Mutations in a minibinder directed at a bacterial ATP-binding protein

The starting design was a 64-residue helical minibinder that rested against a bacterial ATP-binding protein mainly through its first two helices. All structures and binding effects described here were predicted by computation, and none was measured.

Target sequence: MRLEDGREIQVKQLAKVDDSHALFNTHGMYYKEFPSDFSKVRAYTSYIIQYAPDLYKEVNLLEQQISEIVKNGIEHGNKMDPNKKIKVWFDFNKRAKVIVEDEGNGFPLMNEWNQFAIDRTICLVTQDFEHFADLIAWKGPESTEMDGGNALFAALEYWNGGFLYNQRGNRCVAVRYFPDNAEYRKYV

Starting binder sequence: SSSYYLSRLFKRIERLLNEKELIRFLRRVAKRSKERGNVEAEEITRDVVRELFPDNPEAQEVIQ

Structure prediction before any mutation:
């Protein structure tokens, strides 16, 4: 987008939908189903990350980010319904790739969240820190006082190989490249 | 949780602001977070102020 001062900016931290993206291909991936038991999110995450090389587990960021996707499927997708499950595909050969599917209907405020992300990016680029301070955290109707309001921003930054939803919004694919991969782009 | 992300975001902003501007910004974030009931953002902001300004008790005021 173009700012009034003539600067052109690209807002990269947006929630994206692409039903036909090749990243949704699950061929050759490990697969596990988990009950929608919120108390076991750490255990489910631990099950998944045991397949990852030690290199990928440095500073515990991979575990935290997988945990957020699993938590989102259980808490927001399935509403912690004990009769619903999440489906997880995962693969750690040459990069981390995770697909999580819930039985829900996606993020109903995605367009509102994307507008929030645009407004926040403009404030940061223009160094409008007075207004940026008002946009420090997202709060929606499902937010609790324990939600920091930055989980989706953190995911969009961390999953440098892609972070996408299907059209229904109940399936999310996330890819992380690490420094040992030629596709690594977190490099300064 | 998003605690790691928010801390990293504040450290990136640190490179854009002088000390007085950064303190003012972080105090405003803490105040707005408290007004909105965002306990996590408020606590992270306080932790960042203590980390960056350990010898500045005036900067460590939670709400201006």
């Amino acid at each position: 987008m173009r700012l009034e001062d003539g600067r052109e900016i690209q807002v990269k931290q947006l929630a994206k939908v692409d039903d036909s993206h090749a990243l949704f291909n699950t061929h050759g991936m490990y697969y596990k189903e988990f009950p929608s038991d919120f108390s076991k999110v750490r255990a489910y995450t631990s099950y998944i990350i045991q397949y990852a090389p030690d290199l990928y587990k440095e500073v515990n960021l991979l575990e935290q980010q997988i945990s957020e996707i699993v938590k989102n499927g259980i808490e927001h997708g399935n509403k912690m319904d004990p009769n619903k499950k999440i489906k997880v595909w995962f693969d750690f050969n040459k990069r981390a790739k995770v697909i999580v599917e819930d039985e829900g209907n996606g993020f109903p405020l995605m367009n509102e969240w994307n507008q929030f992300a645009i407004d926040r990016t403009i404030c940061l680029v223009t160094q409008d820190f007075e207004h940026f301070a008002d946009l420090i955290a997202w709060k929606g109707p499902e937010s609790t006082e324990m939600d920091g309001g930055n989980a989706l921003f953190a995911a969009l930054e961390y999953w440098n190989g892609g972070f996408l939803y299907n059209q229904r919004g109940n399936r999310c694919v996330a890819v992380r490249y690490f420094p040992d991969n030629a596709e690594y782009r977190k490099y300064v | 949780s998003s605690s790691y992300y928010l801390s990293r975001l504040f450290k990136r902003i640190e490179r854009l602001l002088n000390e007085k501007e950064l303190i003012r910004f972080l105090r405003r974030v803490a105040k707005r977070s408290k007004e909105r009931g965002n306990v996590e953002a408020e606590e992270i902001t306080r932790d960042v102020v203590r980390e960056l300004f350990p010898d500045n008790p005036e900067a460590q005021e939670v709400i201006q």

The binder's first helix ran from target Leu61 and Glu157 toward a hydrophobic patch formed by Leu124, Phe129, Phe132 and Ile136. Its second helix lay along target Phe129 to Asp134, and the start of its third reached target Gly148. Each candidate was made from, and compared with, the best design up to that point, called the working design. Mutated residues always belong to the binder, and the residues they contact to the target.

The first candidate had leucine in place of Phe10, a first-helix residue lying against target Ile136. Predicted binding was essentially unchanged, and the starting design was kept. Leucine also reached Ile136, suggesting that this contact did not require an aromatic ring.

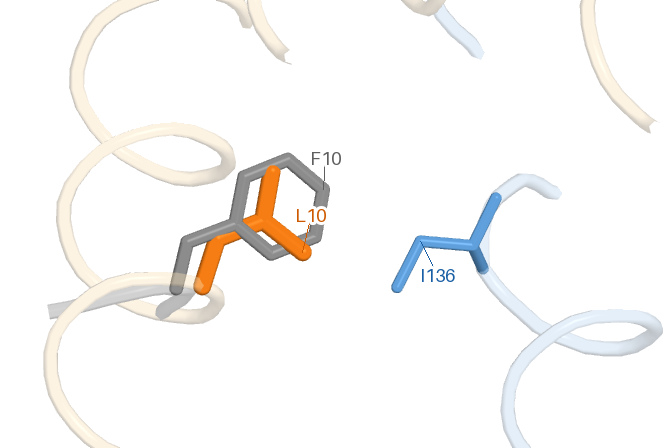
Leucine in place of Phe10 beside target Ile136, with the old side chain in gray, the new one in orange and the target in blue. In every panel, a dashed line is a polar contact in that particular model; the text follows the consensus of the predictions, so the two can differ.

Next came lysine in place of Arg8, which formed a salt bridge with target Glu157, and proline in place of Phe25, which covered Phe129, Phe132 and Ala133. The pair was predicted to impair binding severely and was dropped. No reliable bound arrangement emerged. Proline could have disrupted the second helix while removing a large hydrophobic surface, although the mutations were not tested separately.

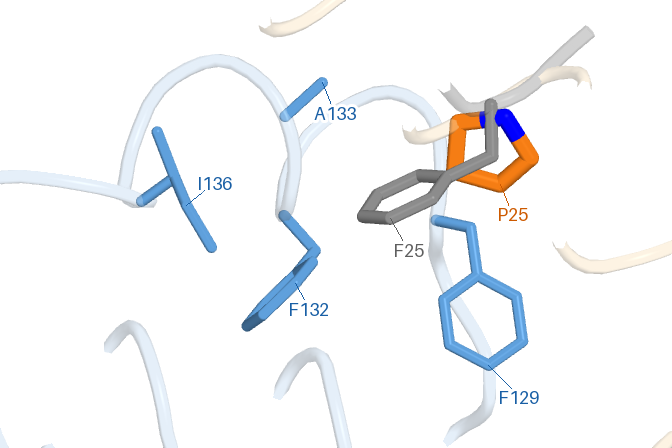
Proline in place of Phe25, with target Phe129, Phe132, Ala133 and Ile136.

Valine was tried in place of Ala41, a third-helix residue with no consistent target contact. This was predicted to improve binding, and the candidate became the working design. Val41 reached target Ile136, probably filling space that alanine left open. The gain came even though binder Arg12 lost its salt bridge to Glu157 and Arg36 its contacts with Asp134.

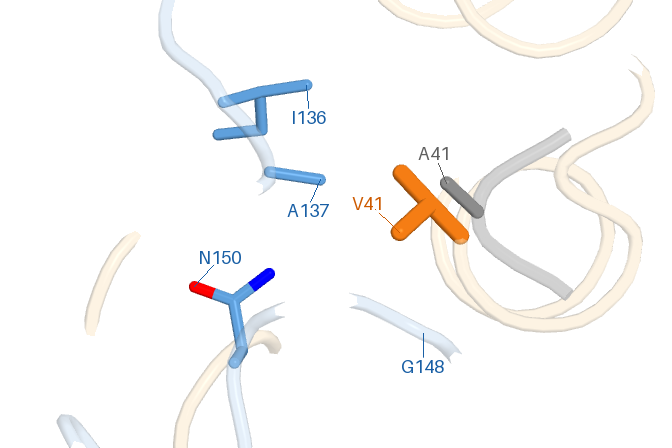
Valine in place of Ala41, with target Ile136, Ala137, Gly148 and Asn150.

Another candidate carried tyrosine in place of Phe25, over target Phe129, Phe132 and Ala133. A large impairment of binding was predicted, so phenylalanine stayed. Tyrosine touched the same residues, leaving the result unexplained by contacts alone. Its hydroxyl may have been costly to bury in such nonpolar surroundings.

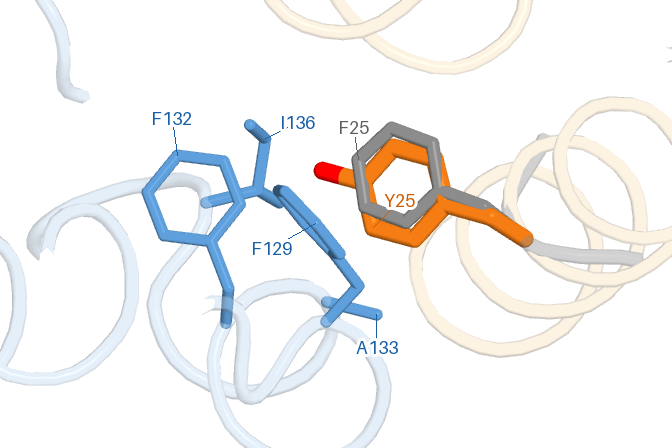
Tyrosine in place of Phe25, with target Phe129, Phe132, Ala133 and Ile136.

Isoleucine in place of Leu6, valine in place of Ile13 and aspartate in place of Glu40 were introduced together. Leu6 had touched target Ile136 and Asn150, Ile13 had touched Leu124, Phe129 and Phe132, and Glu40 had hydrogen-bonded to the Gly148 backbone. The combination was predicted to impair binding and was set aside. Ile6 no longer reached Ile136, Val13 fell short of Leu124, and Asp40 lost the hydrogen bond. Reduced reach at any of these positions could have contributed.

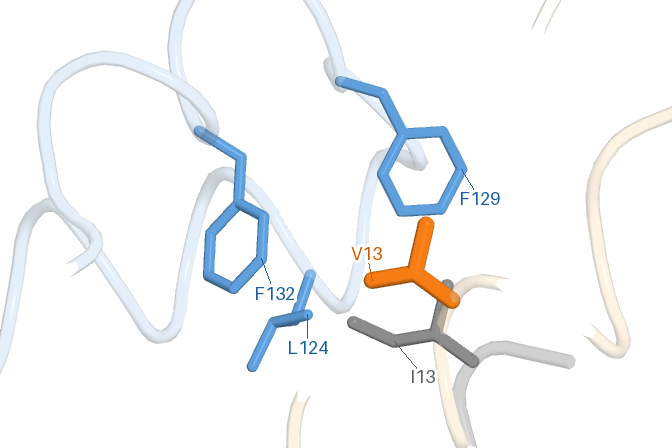
Valine in place of Ile13, with target Leu124, Phe129 and Phe132.

Histidine was then put in place of both Arg32, which formed a salt bridge with target Asp134, and Gly37, a loop residue that only grazed Glu145. Binding was predicted to improve, and both mutations entered the working design. His32 lay against Asp134 and hydrogen-bonded to its backbone, while His37 rested on Glu145. Closer fit along this polar edge may have outweighed the lost charge pair, though neither histidine could be credited alone.

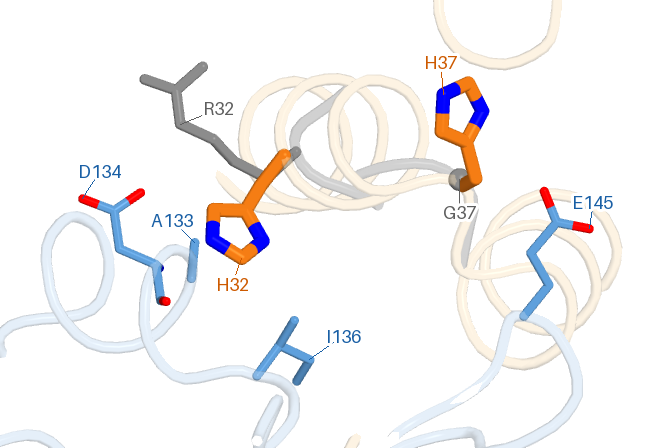
Histidines in place of Arg32 and Gly37, with target Ala133, Asp134, Ile136 and Glu145.

The next candidate combined phenylalanine in place of Tyr5, leucine in place of Phe10 and histidine in place of Thr45. Tyr5 had hydrogen-bonded to target Arg120 and touched Asn150, Phe153, Ala154 and Glu157; Phe10 lay on Ile136, and Thr45 had no stable contact. The set was predicted to improve binding, and all three were carried forward. Phe5 settled against Ala154, Glu157 and Tyr158, Leu10 kept Ile136, and His45 made no lasting contact. Elsewhere, binder Ser1 traded Glu68 for Gln64, and Arg24 formed a salt bridge with Glu130. Since Leu10 alone had been neutral earlier, the reseated ring at position 5 was a plausible but unproven cause.

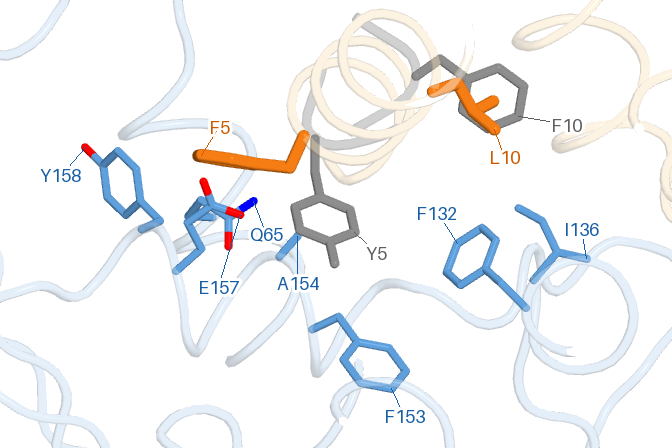
Phenylalanine in place of Tyr5 and leucine in place of Phe10, with target residues including Ile136, Ala154, Glu157 and Tyr158.

Tryptophan in place of Leu10 again varied the contact with target Ile136. It was predicted to impair binding sharply and was not retained. Trp10 still touched Ile136, but binder Ile13 lost Leu124 and Ser1 left Gln64. A site that accepted leucine or phenylalanine was perhaps too tight for the larger indole, which may have displaced the first helix.

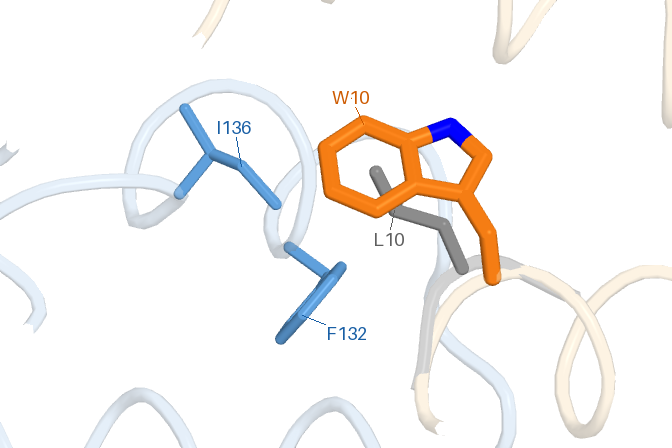
Tryptophan in place of Leu10, with target Phe132 and Ile136.

Valine in place of Leu6, which touched target Ile136 and Asn150, was paired with glycine in place of Arg36, which lay against Lys139. The pair was predicted to impair binding greatly, and the working design stood. No dependable complex was obtained. Valine may have been too short for Ile136, and glycine may have loosened the end of the second helix.

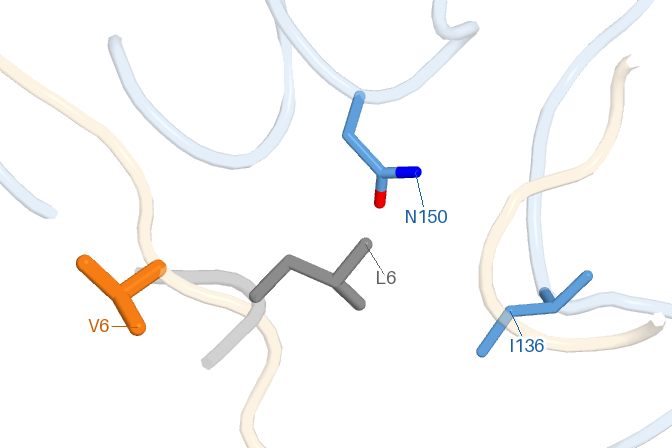
Valine in place of Leu6, overlaid on the earlier design's pose, with target Ile136 and Asn150.

At the amino terminus, methionine in place of Ser1 accompanied phenylalanine in place of Tyr4; the original residues contacted target Gln64 and Leu61, respectively. Predicted binding stayed about level, and neither mutation was adopted. Both contacts survived, probably because position 1 hydrogen-bonded through its backbone and either ring could cover Leu61.

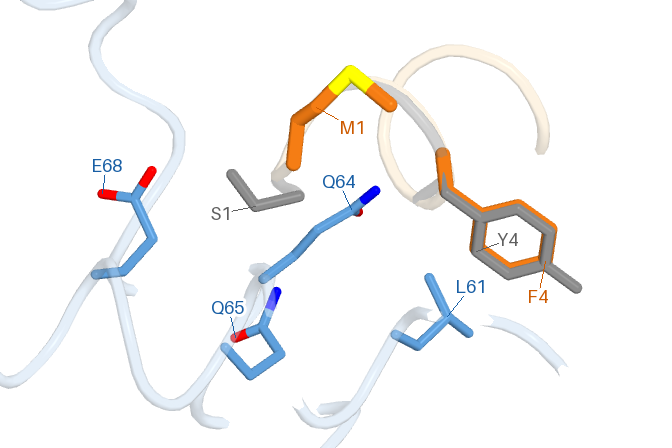
Methionine in place of Ser1 and phenylalanine in place of Tyr4, with target Leu61, Gln64, Gln65 and Glu68.

A further candidate had isoleucine in place of Phe5, which rested on target Ala154, Glu157 and Tyr158, and methionine in place of Glu40, which touched Gly148. Binding was predicted to be strongly impaired, and the pair was discarded. Ile5 gained Phe153 but lost Tyr158, while Met40 added Met146 and a backbone hydrogen bond with Glu145. The branched isoleucine may have been a poor substitute for a flat ring.

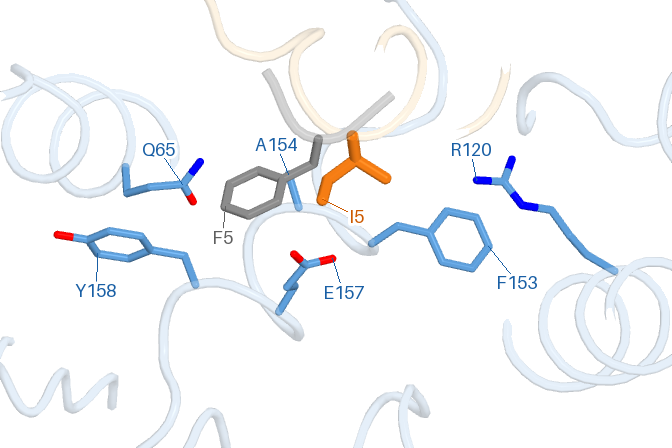
Isoleucine in place of Phe5, with target residues including Phe153, Ala154, Glu157 and Tyr158.

Methionine in place of Glu40, beside target Gly148, was then examined alone. It made little difference to predicted binding, so glutamate remained. Met40 touched Met146 as well as Gly148, to no evident benefit. This pointed to Ile5 as the likelier source of the preceding loss.

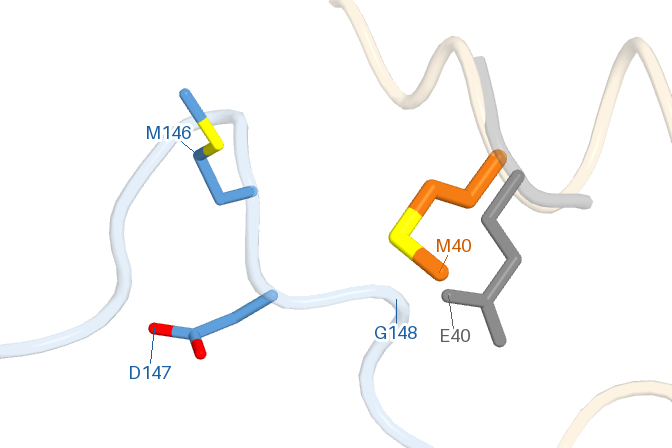
Methionine in place of Glu40, with target Met146, Asp147 and Gly148.

Aspartate was tried in place of Leu6, the neighbor of target Ile136 and Asn150. This single mutation was predicted to impair binding drastically and was rejected. The binder found no well-defined position on the target, plausibly because a short, charged side chain had replaced the nonpolar cover over Ile136.

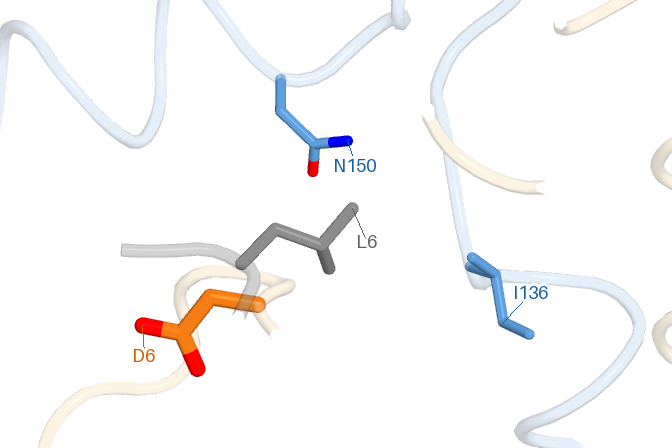
Aspartate in place of Leu6, with target Ile136 and Asn150.

Tyrosine in place of Leu9 came with isoleucine in place of Arg36 and arginine in place of Glu40. Leu9 had touched target Leu124 and Phe132, Arg36 had touched Lys139, and Glu40 had touched Gly148. Together they were predicted to impair binding markedly, and none was kept. Tyr9 hydrogen-bonded to Glu157 but lost Phe132, and binder Ile13 lost Leu124. Ile36 and Arg40 made backbone hydrogen bonds with Lys139 and Glu145, respectively. The new bonds may have failed to offset poorer hydrophobic packing.

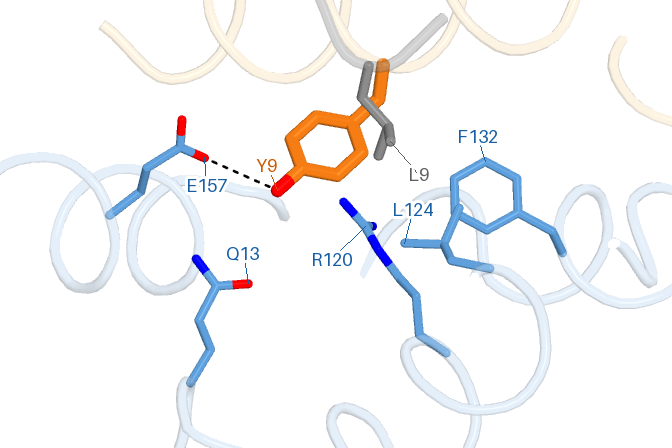
Tyrosine in place of Leu9, with target residues including Leu124, Phe132 and Glu157.

Threonine was put in place of Leu17, which met target Phe129 from the loop after the first helix. The prediction was for much weaker binding, and leucine was retained. Thr17 still touched Phe129, so the contacts offered no clear explanation. A smaller, more polar side chain may have shielded the ring less well.

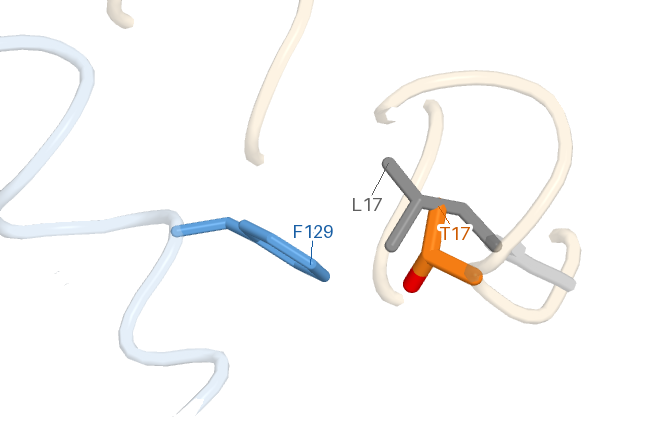
Threonine in place of Leu17, with target Phe129.

Threonine in place of Ser1, histidine in place of Leu6 and alanine in place of Arg36 altered the contacts with target Gln64, with Ile136 and Asn150, and with Lys139, respectively. The combination was predicted to impair binding substantially and was not adopted. Thr1 kept Gln64, His6 kept its neighbors and added a hydrogen bond to Asn150, and Ala36 scarcely reached Lys139. Polarity beside Ile136, the shortening of position 36, or both could have been responsible.

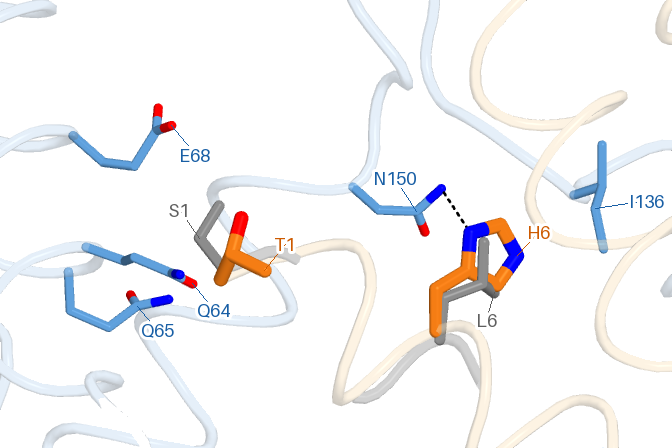
Threonine in place of Ser1 and histidine in place of Leu6, with target residues including Gln64, Ile136 and Asn150.

The best design overall therefore carried Phe5, Leu10, His32, His37, Val41 and His45. It was predicted to bind far better than the starting design, with a confidently modelled interface.

Final binder sequence: SSSYFLSRLLKRIERLLNEKELIRFLRRVAKHSKERHNVEVEEIHRDVVRELFPDNPEAQEVIQ

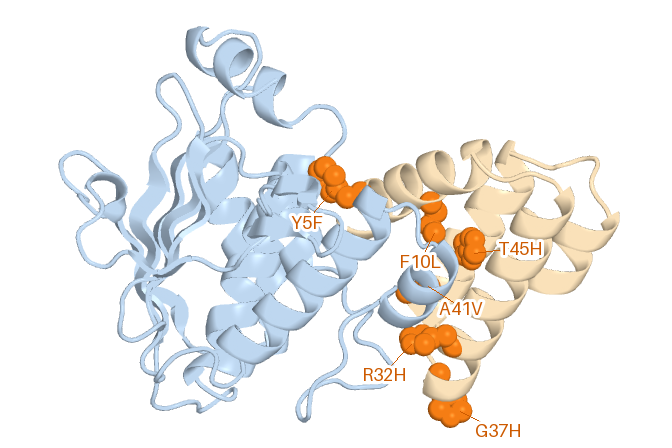
The final complex, with the target in pale blue, the binder in pale orange and side chains that differ from the start as orange spheres.

For this target, the predictions favored close nonpolar coverage of Leu124, Phe129, Phe132, Ala133 and Ile136. The clearest preferences in the binder were for Leu6, Val41 and leucine or phenylalanine at position 10 around target Ile136, Leu17 against Phe129, and Phe25 over Phe129, Phe132 and Ala133. Binder Leu9 and Ile13 completed this surface, and an aromatic ring at position 5 appeared to suit target Ala154 and Glu157, although these positions were changed only in combinations.

At the polar edge, the predictions favored the binder's His32 and His37 as a pair, against target Asp134 and Glu145, and tolerated some variation at positions 1, 4 and 40. They disfavored aspartate at 6, tryptophan at 10, threonine at 17 and tyrosine at 25. Every candidate that replaced Leu6 or Arg36 had weaker predicted binding, though Arg36 was never changed alone. Added hydrogen bonds did not appear to compensate for a poorer fit on the hydrophobic patch.